# Side-chain swaps in a nanobody against a transglycosylase SLT domain protein

The target, a transglycosylase SLT domain-containing protein: MITWKAFILALIMQESGGNDRAIGDNGASHGPLQIQEACLIDANQWRKANGLSQFKFPDDCYDRNKSEAILIAYLHRYATEERLGRVPTIEDYARIWNGGPNGYKKQATVKYWSKLEKRLRVK

The starting binder, a 115-residue nanobody: QVQLVESGGGLVQAGGSLRLSCAASGFDDDYGALYWYRQAPGKEREWVAAIWYSGGTTEYADSVKGRFTISRDNAKNTVYLQMNSLKPEDTAVYYCYVFSLGVYWGQGTQVTVSA

Co-folded model of the target and the binder:
Amino acid sequence: MITWKAFILALIMQESGGNDRAIGDNGASHGPLQIQEACLIDANQWRKANGLSQFKFPDDCYDRNKSEAILIAYLHRYATEERLGRVPTIEDYARIWNGGPNGYKKQATVKYWSKLEKRLRVK
Amino acid sequence: QVQLVESGGGLVQAGGSLRLSCAASGFDDDYGALYWYRQAPGKEREWVAAIWYSGGTTEYADSVKGRFTISRDNAKNTVYLQMNSLKPEDTAVYYCYVFSLGVYWGQGTQVTVSA
């Protein structure tokens, strides 16, 4: 059975190889989950609507706990039953993280999910 | 079946303390995040506190900062909300809410703070 802990660790390994100081995509992506500024802005909107604190780009993207919080906020915005027309799966979570709000139906995110799924099964 | 059970509510005088519990069952492992929300009569549900699995990062609504503390006991799959210096405006039904590989709400526990 796949757990949240296994999912988040697999995402971290896939995005940064576990390097909390990683910088990718020509300086656009930061930290263990390779967060970009637009992603943080989206996450902060959900967090503001729920009375939660606002994170700062890029410094907060290097903190594992804050990166997880950003991911969770992002998924609250886009990985919803209302948007998808069905209960989101772990595949939907991964593909939305990789490819944005419509990532769950983009061909470009299929390989990303395939690689992540293999990480989750090897354990 | 996943279940969240709140407990620890009750009647308390202003200035007093209560500790709420949210016991999770039907999960095989960790939550992603657990939130406490509350809803006073005639008001919308509002967020109170949050805790994440990955090391217990915590956050609090401004109205409760310094008075409420969220914590968890992983061995018991239970999250606590310690509520100190309670005020009448803290009167509400308190709900736990879990975001993980799904979305789950508890049934709520009543907290009443008398003047």

The site was largely helical. Target residues W4, I72, L75, H76, I90 and Y93 offered a mostly nonpolar surface, while K5, R47, N65 and the loop from G51 to S53 added charged and polar groups. Numbering is sequential along each chain and follows no antibody scheme.

All structures and binding effects here are computed, not measured, and may be mistaken. Each variant carried one swap in the binder and was compared with the incumbent, the best design up to that point.

## E59P

Proline at CDR2 position 59 was far inferior to the starting design by the score. The glutamate had formed a salt bridge with target R47, rested against L52 and hydrogen-bonded to S53. Proline can supply neither polar interaction, and the variant could not be placed reliably on the target.

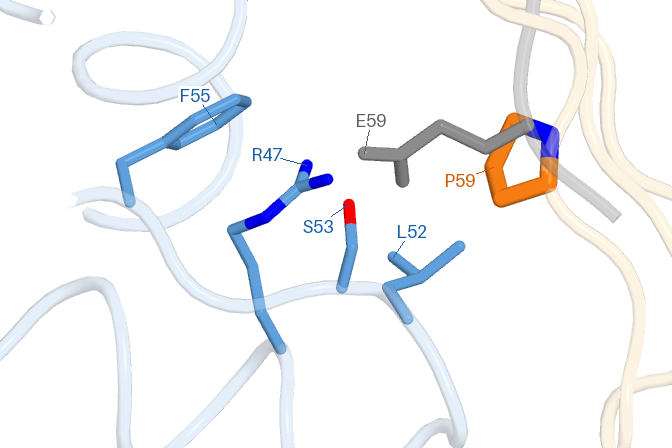
E59P is shown near target R47, L52, S53 and F55, with the old side chain gray, the new one orange and target residues blue. Each close-up shows one of several predicted models, with close polar atoms joined by dashes; a bond that most other predictions lack is treated as absent in the text.

## E59M

Methionine at the same position also proved far inferior, again leaving the binding mode uncertain. It is flexible and roughly as long as glutamate, so the shared result suggested that the missing carboxylate mattered more than proline's rigidity.

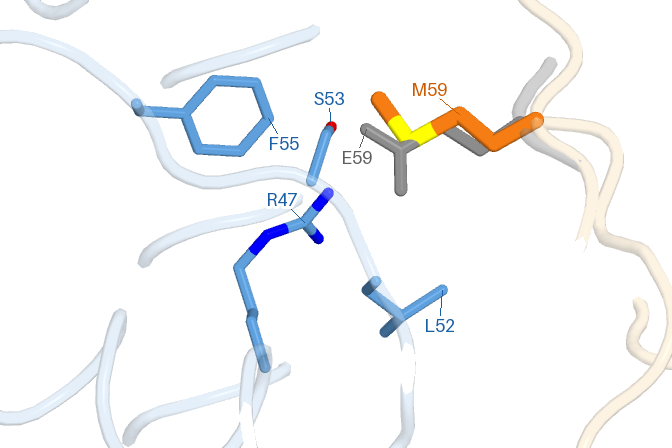
E59M is shown with target R47, L52, S53 and F55.

## Y53F

This CDR2 swap left the score about level, and the incumbent stayed. The tyrosine had lain against target K5 and hydrogen-bonded to it, whereas phenylalanine made no lasting contact. Elsewhere, binder L101 reached target Y93. The tyrosine's hold on K5 was apparently dispensable.

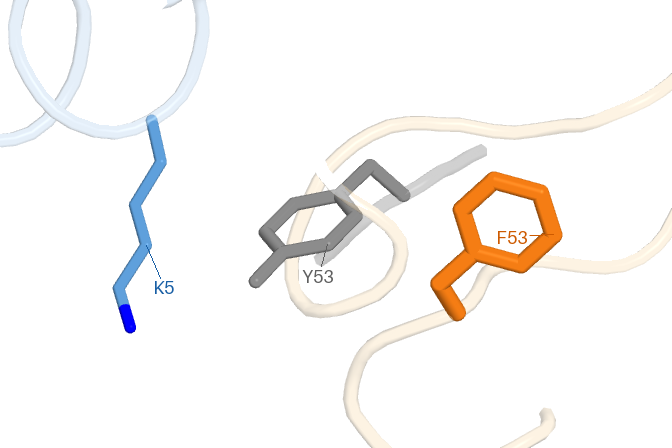
Y53F is shown beside target K5.

## A50F

Phenylalanine at CDR2 position 50 was inferior by the score. The alanine had made no persistent target contact, and the new ring met target L52. An added hydrophobic contact was therefore not enough, perhaps because the ring crowded its neighbors.

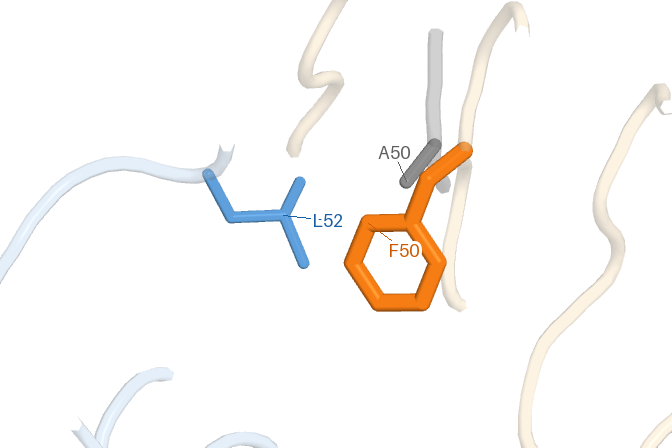
A50F is shown beside target L52.

## S100N

In CDR3, S100N gave an inferior variant. Serine had only grazed target W4 and Y93, while asparagine pressed against W4. Holding a larger polar group against an aromatic ring may have cost more in lost hydration than it returned.

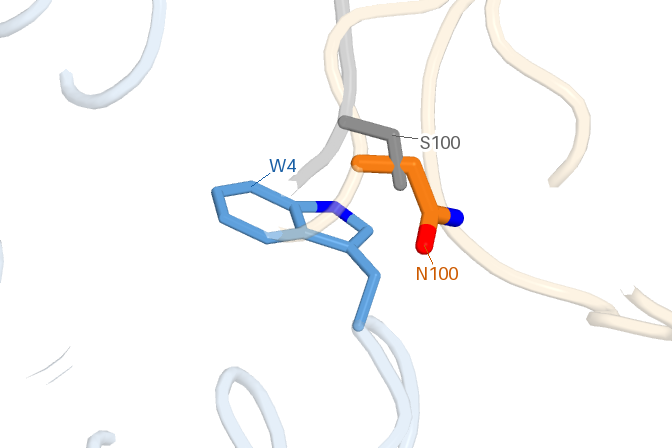
S100N is shown beside target W4.

## Y53D

Aspartate at position 53 was superior by the score, and this variant became the incumbent. It gave up the tyrosine's contacts with target K5 and merely brushed N65 and E68. However, binder D30 in CDR1 gained hydrogen bonds to target T3 and the backbone of K5. Since phenylalanine had brought no gain, removing the ring may have let CDR1 settle closer.

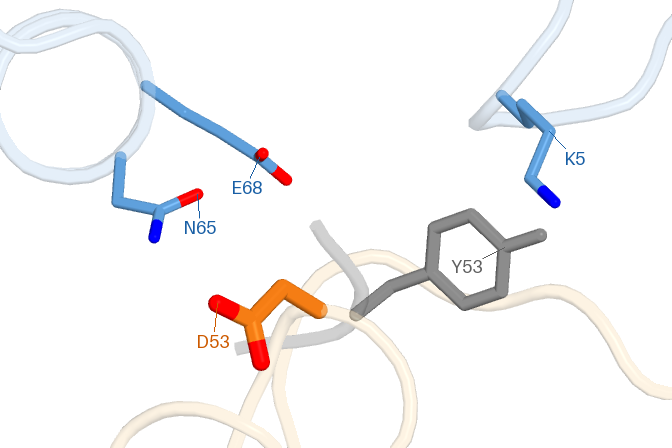
Y53D is shown with target K5, N65 and E68.

## G102V

Valine at CDR3 position 102 was inferior to the new incumbent. Glycine had been in marginal contact with target Y93, and valine only skimmed V87 and Y93. The contacts did not explain the decline, though the loop may need glycine's backbone freedom.

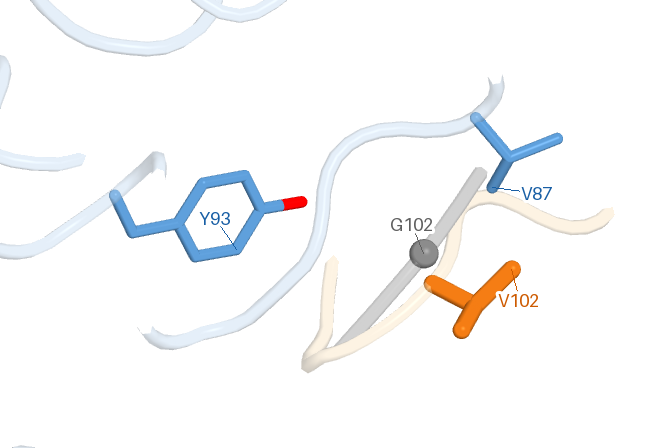
G102V is shown with target V87 and Y93.

## S100R

By the score, S100R was far inferior. In this incumbent, the serine's backbone hydrogen-bonded to target Y93. With arginine, no dependable arrangement of the complex emerged. A long, charged side chain was probably hard to accommodate so near target W4.

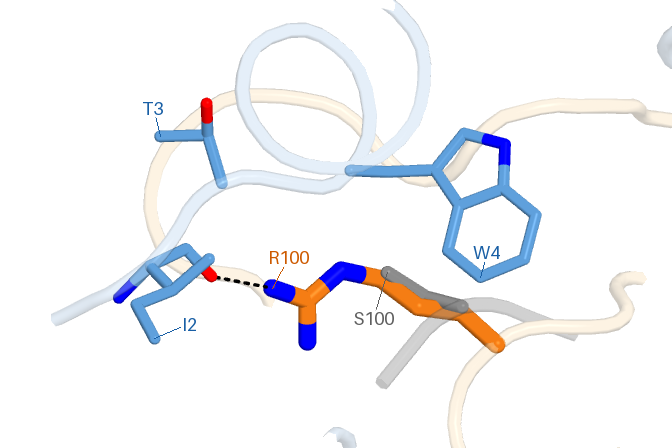
S100R is shown with target I2, T3 and W4.

## S100N with D53 in place

Tried on the Y53D incumbent, asparagine was far inferior. It again leaned on target W4, and position 100 lost its backbone bond to Y93. Binder L101 gained contact with Y93, but binder D30 lost its bond to the target's K5 backbone. Taken together, the swaps at 100 suggested that a side chain larger than serine disturbed the loop's seating.

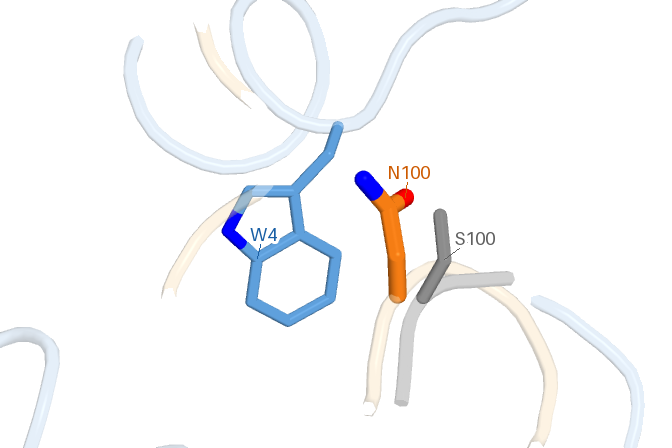
S100N in the Y53D background is shown beside target W4.

## W52Y

Tyrosine at CDR2 position 52 was superior and was carried forward alongside D53. Tryptophan had rested on target A69. Tyrosine kept that contact, extended to I72 and hydrogen-bonded to R47, so a smaller ring with a hydroxyl seemed to suit this boundary between nonpolar and charged surface.

Other binder residues also gained partners: D30 bonded to the target's W4 backbone, D53 formed a salt bridge with K5, and S54 bonded to E68. Binder E59 lost a bond to the backbone of target S53.

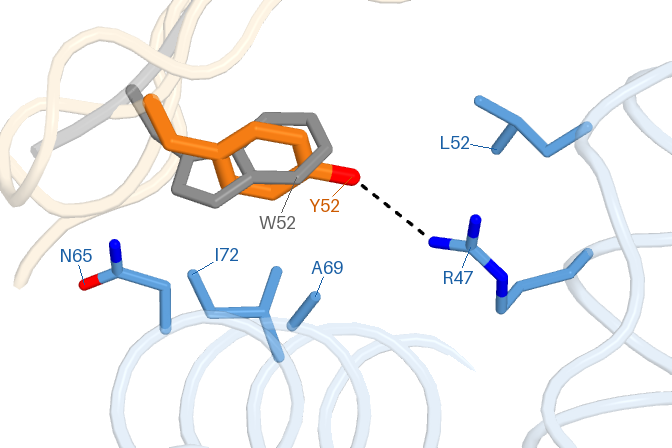
W52Y is shown with target R47, L52, N65, A69 and I72.

## D28H

The CDR1 swap D28H was on a par with the incumbent and was not kept. Both side chains made only glancing contact with target M1, as expected of a tolerant position at the rim. Binder E59 lost its hydrogen bond to target S53 without evident cost, which pointed to R47 as its more important partner.

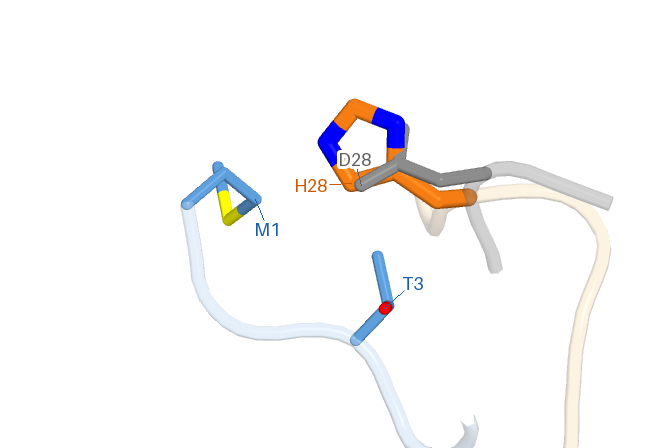
D28H is shown with target M1 and T3.

## F99V

Shrinking CDR3 position 99 to valine made the design far inferior. Phenylalanine had nestled among target W4, I72, L75, H76 and Y93, whereas valine reached only I72 and H76. Binder Y35 shifted from target W46 and H76 to L52, and binder Y52 left target I72. A new backbone bond from binder L101 to target Y93 did not compensate. The ring appeared to be an anchor that also positioned its neighbors.

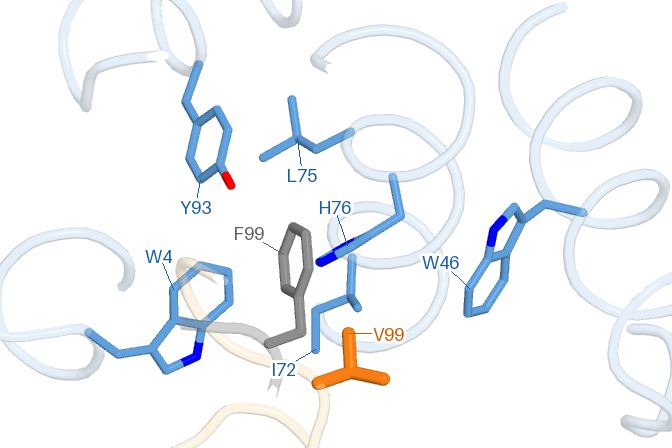
F99V is shown with target W4, W46, I72, L75, H76 and Y93.

## A33Y

At CDR1 position 33, tyrosine was far inferior by the score. Alanine had scarcely reached target I72. Tyrosine lay against E68, A69 and I72 and hydrogen-bonded to the backbone of N65 and A69. Meanwhile, binder D30 lost its bond to the target's W4 backbone, and binder Y35 lost target W46 and H76. The ring probably acted as a wedge, making its own contacts at the expense of established ones.

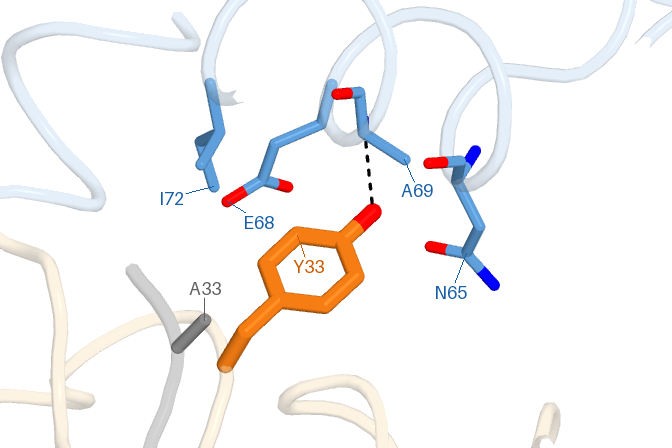
A33Y is shown with target N65, E68, A69 and I72.

## E59I

Isoleucine at position 59 was far inferior. The glutamate's contacts with target R47, L52 and S53 gave way to a complex with no well-defined orientation. Like proline and methionine, isoleucine is uncharged, supporting the inference that R47 needed an acidic partner.

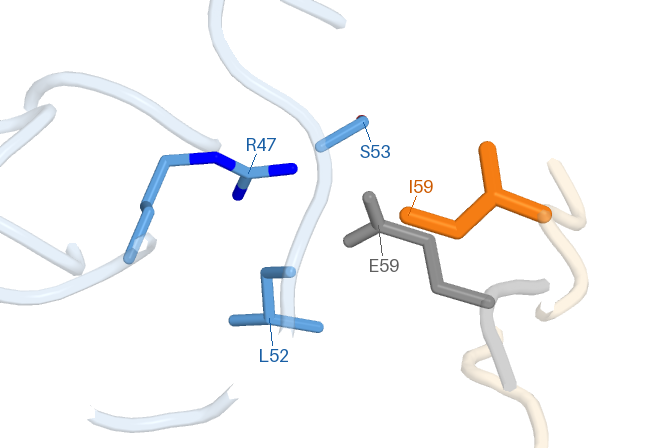
E59I is shown with target R47, L52 and S53.

## L101F

The CDR3 swap L101F was superior, and it joined Y52 and D53 in the incumbent. Leucine had contacted target I2, T3, W4, F7 and I90. Phenylalanine exchanged I2 for Y93 and kept the rest, its flat ring plausibly fitting this aromatic patch better.

Binder G102 took over from S100 in making a backbone bond to target Y93. Binder A33 also closed on target I72, while framework residue W47 lost contact with target N50.

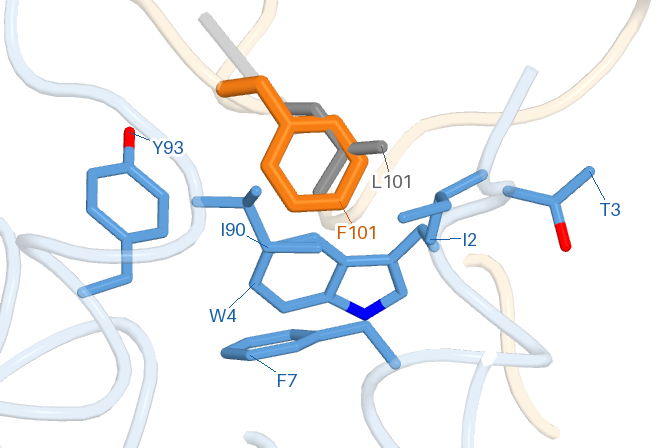
L101F is shown with target I2, T3, W4, F7, I90 and Y93.

## G55S

Serine at CDR2 position 55 was superior by the score and was retained. Like glycine, it only brushed target N65, and binder A33 lost its contact with target I72. The contacts left this gain unexplained, although serine may have steadied the loop.

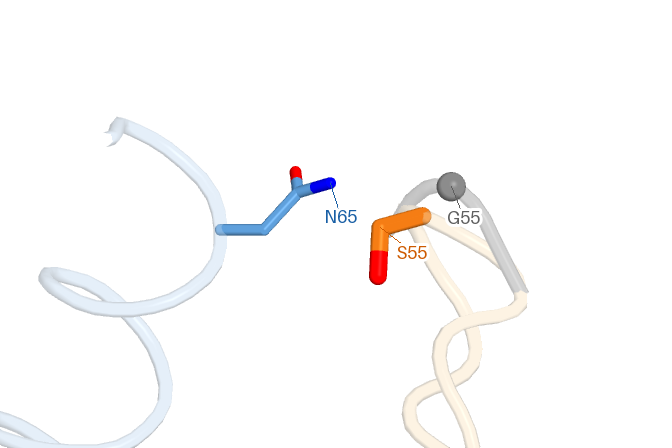
G55S is shown beside target N65.

## Y35G

Removing the side chain at CDR1 position 35 gave a far inferior variant. Tyrosine had sat against target W46 and H76, and glycine made no sustained contact. Binder Y37, W47 and Y52 lost their interactions with target N50, G51 and R47, respectively, although binder D62 gained a bond between its backbone and that of target G51. The ring evidently helped support this whole flank.

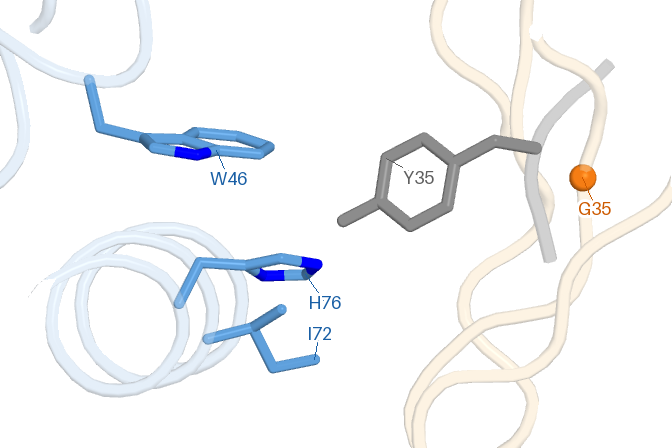
Y35G is shown with target W46, I72 and H76.

## D53G

Glycine at position 53 scored about the same, so the aspartate stayed. By this stage D53 only grazed target K5, and glycine had no regular partner. This suggested that the earlier gain from Y53D owed more to losing the ring than to adding a charge.

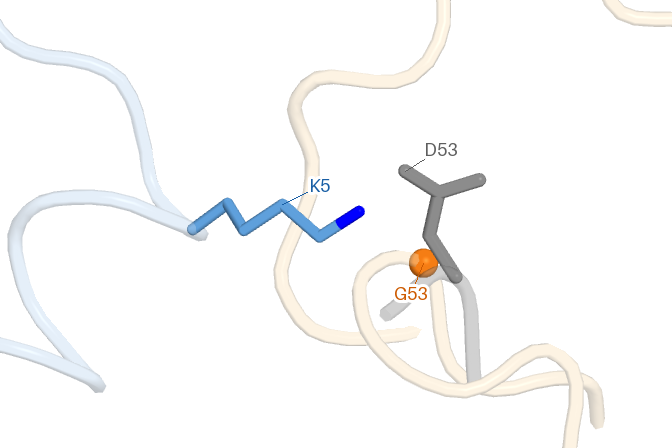
D53G is shown beside target K5.

## The resulting design

The best design combined W52Y, Y53D, G55S and L101F. It was far superior to the start by the score, and its interface was predicted with confidence.

Its sequence: QVQLVESGGGLVQAGGSLRLSCAASGFDDDYGALYWYRQAPGKEREWVAAIYDSSGTTEYADSVKGRFTISRDNAKNTVYLQMNSLKPEDTAVYYCYVFSFGVYWGQGTQVTVSA

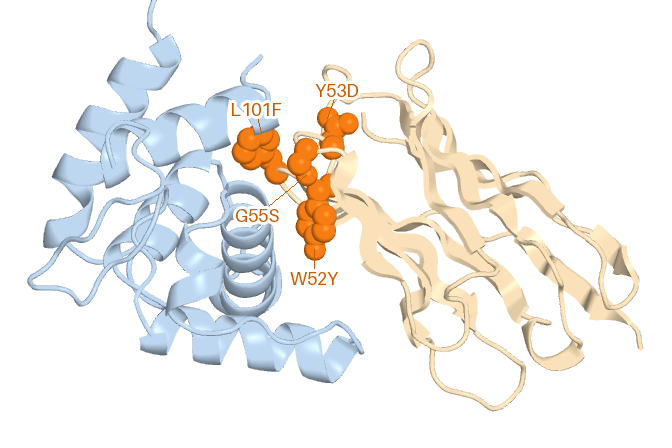
The final complex is shown with the target pale blue, the binder pale orange and the side chains that differ from the start as orange spheres.

## What this target wants from a binder

The predictions favored an aromatic core. Binder F99 filled the surface around target W4, I72, L75, H76 and Y93, F101 covered W4, F7, I90 and Y93, and Y35 lay against W46 and H76. Beside this core, they favored glutamate at binder position 59 and tyrosine at 52, both engaging target R47.

Polar contacts completed the modelled interface: binder D30 with the target's W4 and K5 backbone, Y37 with N50, S54 with E68, T57 with N65, and Y97 with H76. These binder positions were never swapped, so their individual worth remained unknown.

Elsewhere in the binder, the predictions favored small residues: A33, A50, S100, G102, serine at 55, and aspartate or glycine at 53. Position 28 tolerated histidine. They disfavored nonpolar replacements for E59, removal of the rings at 35 or 99, and added bulk at 33, 50, 100 or 102, even when that bulk made new contacts.